The target was UPF0235 protein KS4_10120, from Planctomycetota.

Target sequence: MTESPHIITQPDDTTLLVRIKVVPNASRTKIVGRLGDRIKIAVAAPPEAGKANKQIIALLAKTLKLPKKQIEIDTGHTQPQKTIRINTLTPATAHDLLKSHLKTK

Starting antibody Fv: VH: QVQLQESGPGLVKPSQTLSLTCTVSAYSISSSRVWNWIRQHPGKGLEWIGYITDKGSTSYNPSLKSRVTISRDTSKNQFSLKLSSVTAADTAVYYCARESPKGVLDSWGQGTTLTVSS VL: DIQMTQSPSSLSASVGDRVTITCRASQNIYNGLAWYQQKPGKVPKPLIYSATKLQSGVPSRFSGSGSGTDFTLTISSLQPEDVATYFCHQLRSDDETFGAGTKLELK

Co-folded model of the target and the binder:
Amino acid sequence: MTESPHIITQPDDTTLLVRIKVVPNASRTKIVGRLGDRIKIAVAAPPEAGKANKQIIALLAKTLKLPKKQIEIDTGHTQPQKTIRINTLTPATAHDLLKSHLKTK
Amino acid sequence: QVQLQESGPGLVKPSQTLSLTCTVSAYSISSSRVWNWIRQHPGKGLEWIGYITDKGSTSYNPSLKSRVTISRDTSKNQFSLKLSSVTAADTAVYYCARESPKGVLDSWGQGTTLTVSS
Amino acid sequence: DIQMTQSPSSLSASVGDRVTITCRASQNIYNGLAWYQQKPGKVPKPLIYSATKLQSGVPSRFSGSGSGTDFTLTISSLQPEDVATYFCHQLRSDDETFGAGTKLELK
């Protein structure tokens, strides 16, 4: 049993929950890859949670091809470990897009 | 089935602040939807005013942004619109509506008429 | 922000006619477009979501097509109860935008 099935969970037909770890003050905002039971995301913002959170939402919206309003911080607003809620009709597509970034770093 | 109902003063004087409330029934405003305000001027089309998410994030029409505040009261299952410094140009029917992740306003209130008297 | 150009502004058609109404977005909105029907004196009602998907309870004579910047609402055979104003609505961005509307009348 080597997988962490709880990195991305789907509590209902229109919702994904994604566990992330944030690294602030990076040179670029990007999805880095898997880090244990989380997706590591680098942000090019100071550690102030509001600025980093805005960059995380913008990155995920672009990556998933979703409006920002469909992406929210669910828990961990002021912590580096966060859970992101993604509201979408196509949770399988969003899940596959996220998974493609786990394998390529 | 979700129901939305606008309430407000009907008549407001120029330069005052309009305050409207949308009461939501049979669905929690804290569940994964986006809550919108739209208006329709007499004989005209629909104008998007802004939204508030189930987590309290807002976005506003850039042409109204300096005058608009949308807020929520989760204990009353309500969200509200404040529009400051009204003029006759703000006379319209005001609607609240629920936005689904499908990308559609799938439930609308009946609308409430606001008249700004000069 | 994203501008929606809807055309025509009005049209007249006979019962049984095929009717098309178009919207053009100023930039790519993917499938982030909805269509609404507003009958006289009534509140708007959703017809189409995600550019092409029929909302529950909407007659099958209504259809949506297009993606990206060019979108069409089609009524395959006009009925008397379809007299209304039709609006497109982009919801792809956080600054949502309605088209100006198309008033549909019977000849």

All structures here were computed rather than measured, so every effect on binding is a prediction.

The first trial combined H:D54Y and H:D106A, and predicted affinity was lower than for the starting design. (H: and L: mark the antibody's heavy and light chains, target residues have no prefix, and each chain is numbered sequentially.) H:Asp54 had sat near the like-charged Glu72, while H:Asp106 had no consistent contact. Relieving that repulsion might have helped, but the variant could not be placed reliably on the target, leaving the loss unexplained.

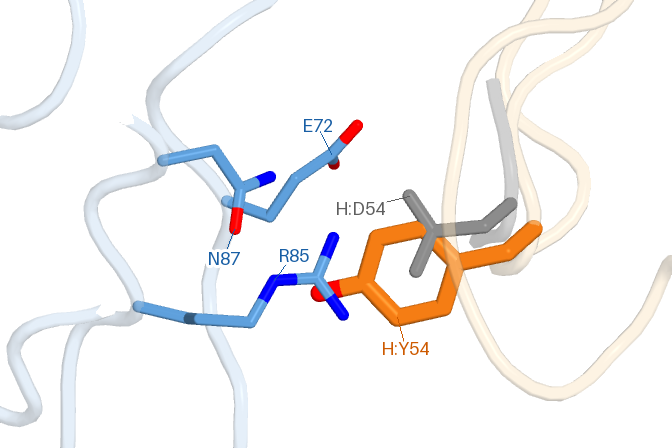
H:D54Y overlaid on the earlier pose near Glu72, Arg85 and Asn87, with the old side chain gray, the new one orange and target residues blue. Dashes in these pictures mark polar contacts in a single prediction; some don't hold up in repeat predictions, and the text doesn't count them.

With H:Y51D and H:T53I, the antibody was less likely to bind, by the model. In CDR-H2, H:Tyr51 had rested against Lys69, which H:Thr53 only grazed. No dependable pose emerged, but aspartate's charge may have been a poor substitute for a ring lying against the lysine.

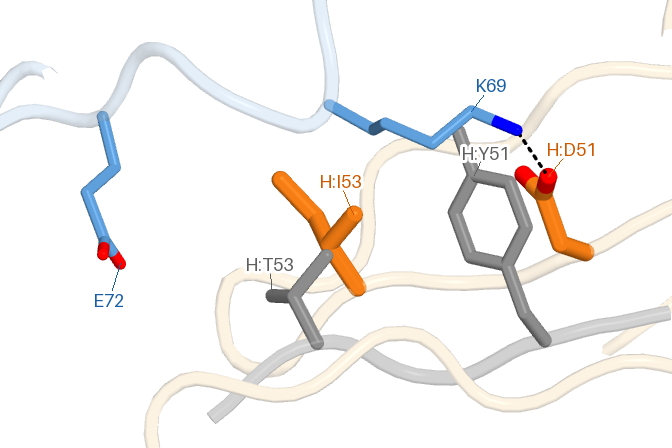
H:Y51D and H:T53I beside Lys69 and Glu72.

Pairing H:Y51F with L:D94G also lowered predicted affinity. Phenylalanine kept the ring that had met Lys69 but lacked its hydroxyl, and glycine removed a carboxylate from the fringe of Lys68 and Lys69. The binding mode became uncertain, and either polar group could have mattered beside these lysines.

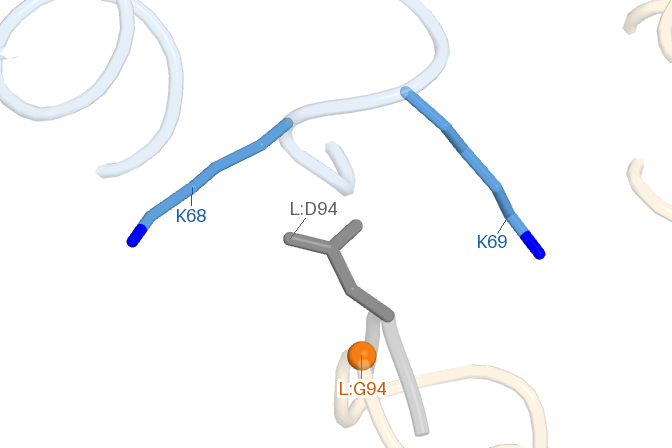
L:D94G overlaid on the earlier pose, with Lys68 and Lys69.

Next came H:P101T with L:R92V, which the model found less likely to bind. H:Pro101 had leaned on Asn87, and L:Arg92 had brushed Lys65, Leu66 and Pro67. Without a reliable pose, a loosened CDR-H3 and the loss of arginine's reach were both plausible causes.

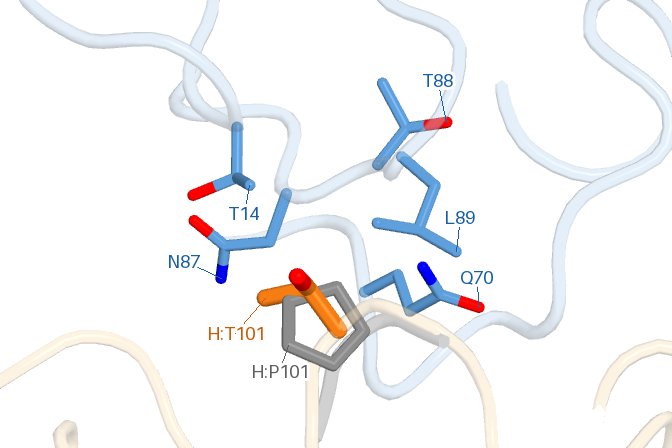
H:P101T overlaid on the earlier pose, among Thr14, Gln70, Asn87, Thr88 and Leu89.

The fifth trial introduced H:P101R and L:L91F, and predicted affinity was higher. H:Arg101 kept the contact with Asn87 and formed a salt bridge to Glu72, while lying against Arg85 despite their shared charge. L:Leu91 had made a backbone hydrogen bond to Lys69, whereas L:Phe91 packed against Thr88. The antibody also shifted, bringing L:Tyr30 onto Thr93 and L:Lys53 onto Asp13, and separating H:Asp54 from Glu72. That glutamate thus traded a repulsive neighbor for a complementary one, a likely benefit, although neither mutation was tested alone. Both were carried forward in the running best.

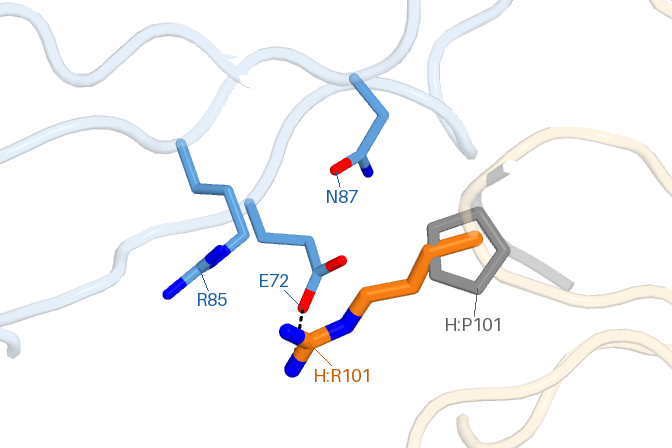
H:P101R with Glu72, Arg85 and Asn87, the old binder overlaid on the new pose.

On that background, L:N31L with L:S50Y gave lower predicted affinity. L:Ser50 had skimmed Thr14, while the tyrosine lay against Thr14 and Asn87 and hydrogen-bonded to the latter's backbone. L:Leu31 merely exchanged a glancing contact with Thr88 for one with Thr90. H:Arg101, however, lost its packing against Asn87, so the tyrosine may have displaced a more useful interaction.

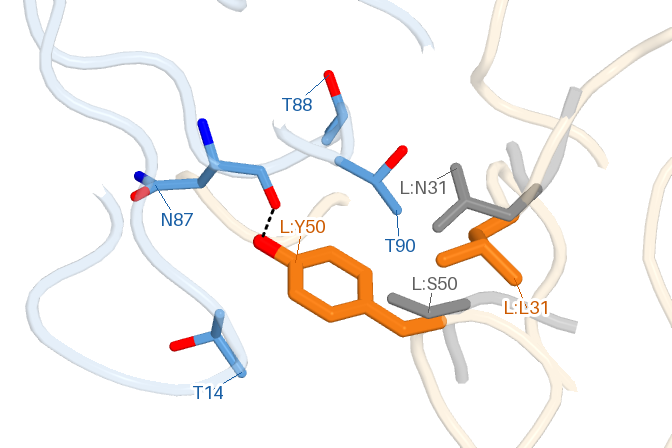
L:S50Y and L:N31L with Thr14, Asn87, Thr88 and Thr90.

H:S32Y and H:E99W together left the design far less likely to bind than the running best, by the model. H:Ser32 had been at the edge of Glu72, and H:Glu99 had formed a salt bridge with Lys69. No convincing complex remained. Tryptophan could not supply that charge pairing, though the tyrosine may also have hurt.

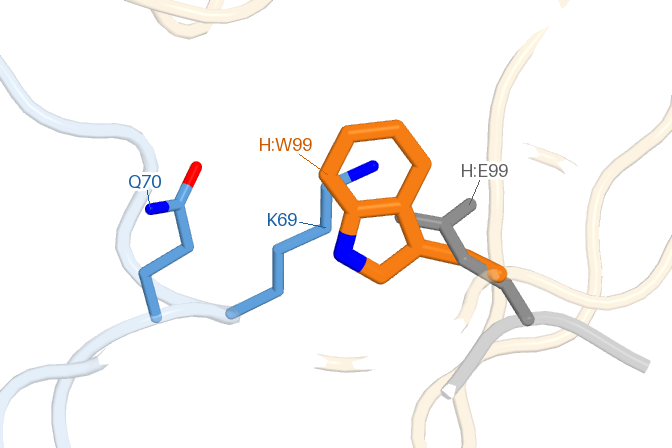
H:E99W beside Lys69 and Gln70.

For H:S32N alone, predicted affinity was much lower. The serine's faint contact with Glu72 did not account for so large an effect, and the variant had no trustworthy pose. Perhaps this part of CDR-H1 had room only for a very small residue.

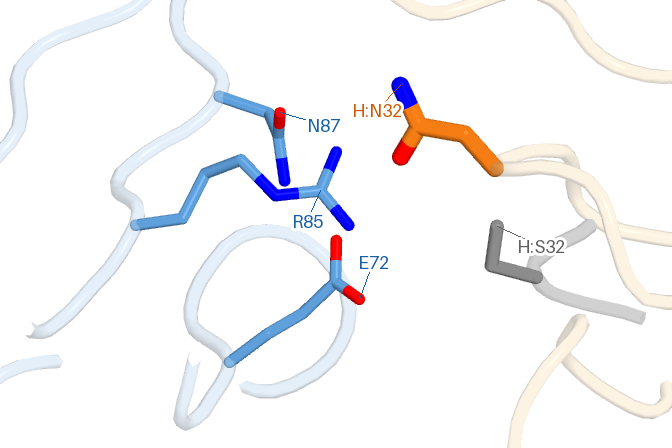
H:S32N near Glu72, Arg85 and Asn87.

The model judged L:N31Y with L:F91G far less likely to bind. Glycine removed the ring that had rested on Thr88, and tyrosine added bulk where L:Asn31 had just reached the same residue. Either a cavity or crowding could have been responsible, but the placement was too uncertain to tell.

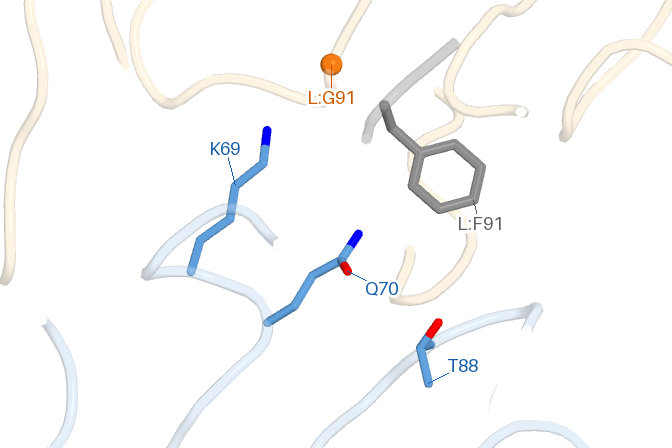
L:F91G with Lys69, Gln70 and Thr88.

In the tenth trial, H:D106A and L:N31Q raised predicted affinity, and both entered the running best. Glutamine, a methylene longer than asparagine, packed against Thr90 instead of grazing Thr88. Elsewhere, H:Arg101 settled against Glu72 and the framework residue L:Tyr49 met Thr14. H:Ala106, like the aspartate before it, made no lasting contact. The glutamine offered the more direct explanation, but an indirect effect of alanine on CDR-H3 remained possible.

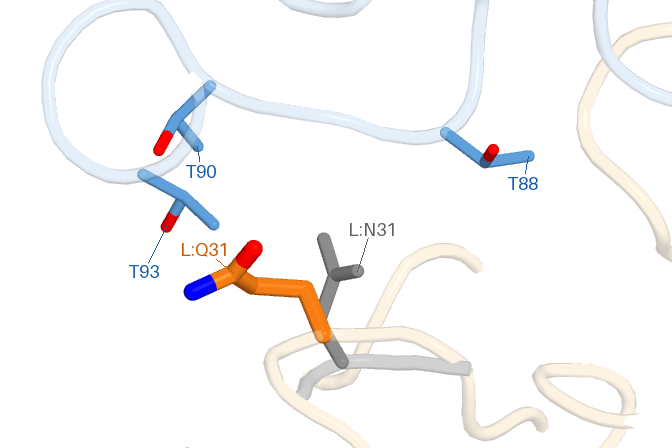
L:N31Q near Thr88, Thr90 and Thr93.

The single mutation L:S93I made binding much less likely, by the model. L:Ser93 had scarcely reached Pro67, so lost contact explained little. The variant lacked a well-defined pose, and a bulky, branched side chain may have disturbed CDR-L3.

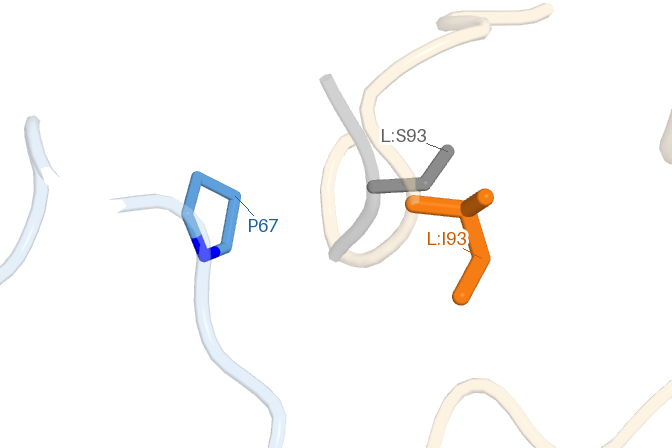
L:S93I overlaid on the earlier pose beside Pro67.

With L:R92L and L:S93D, predicted affinity was again far lower. In the running best, L:Arg92 now hydrogen-bonded to the backbone of Leu64 and Lys65 and lay against Leu66. Leucine's side chain could donate no such bonds, and aspartate put a charge where serine had brushed Pro67. No reliable pose was found, and the effects could not be separated.

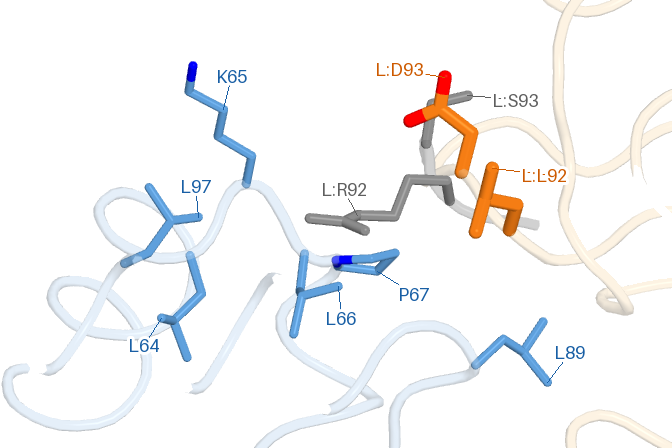
L:R92L and L:S93D with Leu64, Lys65, Leu66, Pro67, Leu89 and Leu97.

A design carrying H:S32T and H:R101S was far less likely to bind, by the model. By this stage H:Ser32 hydrogen-bonded to Glu72, while H:Arg101 formed its salt bridge there and touched Asn87. The variant could not be positioned with confidence. Serine lacked arginine's length and charge, and threonine kept a hydroxyl but added bulk, so both may have weakened the hold on Glu72.

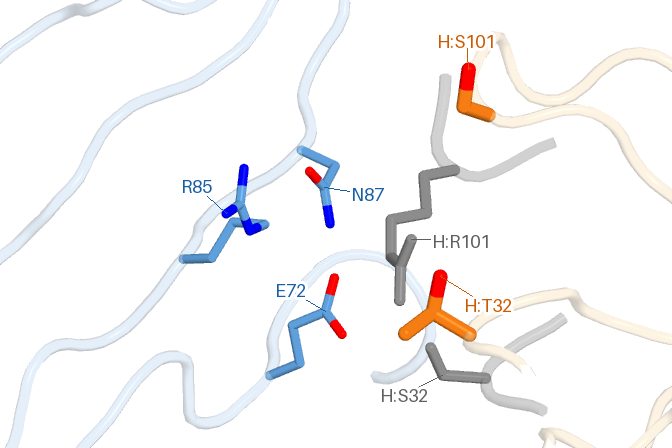
H:R101S and H:S32T with Glu72, Arg85 and Asn87.

H:S57D on its own gave higher predicted affinity and was kept in the running best. Neither serine nor aspartate engaged the target consistently from this CDR-H2 position. The gains appeared elsewhere: H:Arg33 hydrogen-bonded to the Lys69 backbone and packed against Glu72, and L:Lys53 hydrogen-bonded to the Asp13 backbone. The effect was presumably indirect, by a route the contacts did not reveal.

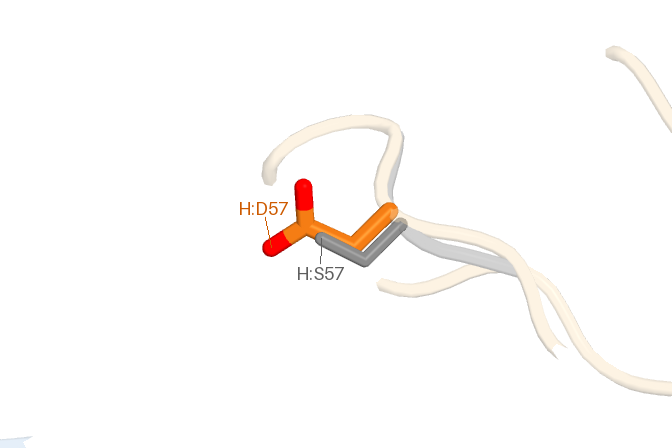
H:S57D, with no target residue close enough to be drawn.

Combining L:Y30R and L:F91M led to much lower predicted affinity. L:Tyr30 had rested on Thr93, but the arginine turned to Lys65 and bonded to the backbone of Leu64 and Lys65, already partners of L:Arg92. L:Met91 lost phenylalanine's backbone hydrogen bond to Gln70 and only skimmed Pro67. L:Arg92 moved its packing from Leu66 to Lys65, and L:Asp94 gained a bond to the Lys68 backbone. Meanwhile, H:Arg101 no longer packed against Glu72, and L:Lys53 lost its bond to Asp13. The new contacts apparently did not repay these scattered losses.

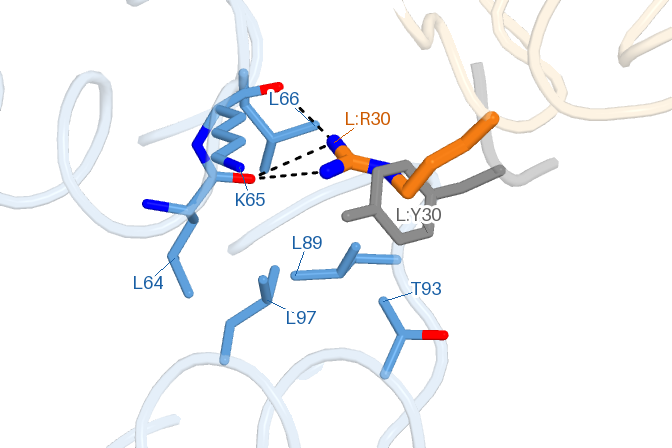
L:Y30R among Leu64, Lys65, Leu66, Leu89, Thr93 and Leu97.

The overall best design carried H:S57D, H:P101R, H:D106A, L:N31Q and L:L91F. Its predicted affinity was far higher than the starting design's, and its interface was modeled with moderate confidence.

Final sequence: VH: QVQLQESGPGLVKPSQTLSLTCTVSAYSISSSRVWNWIRQHPGKGLEWIGYITDKGDTSYNPSLKSRVTISRDTSKNQFSLKLSSVTAADTAVYYCARESRKGVLASWGQGTTLTVSS VL: DIQMTQSPSSLSASVGDRVTITCRASQNIYQGLAWYQQKPGKVPKPLIYSATKLQSGVPSRFSGSGSGTDFTLTISSLQPEDVATYFCHQFRSDDETFGAGTKLELK

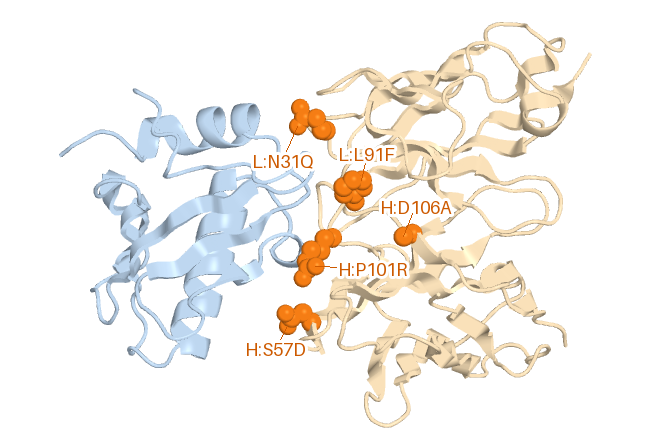
The final complex, with the target pale blue, the binder pale orange and side chains that differ from the start as orange spheres.

Against this target, the predictions favored complementary charges around Lys69 and Glu72. Lys69 was served by the acidic H:Glu99 and L:Glu96, with packing from H:Val34 and the aromatic H:Tyr51. Glu72 suited the long, basic H:Arg33 and H:Arg101, even with Arg85 nearby. In the light chain, the favored design had L:Arg92 donating hydrogen bonds to the Leu64 and Lys65 backbone, aromatic rings at L:Tyr30 and L:Phe91, and L:Gln31 reaching Thr90. H:Lys102 and L:Tyr49 covered Thr14, L:Lys53 held Asp13, and H:Asp57 appeared to help from outside the interface.

The predictions argued most directly against enlarging H:Ser32 or L:Ser93, where single mutations were very costly. Paired mutations suggested, less conclusively, that one should avoid stripping away the partners of Lys69 and Glu72, or adding hydrogen bonds at the expense of established contacts.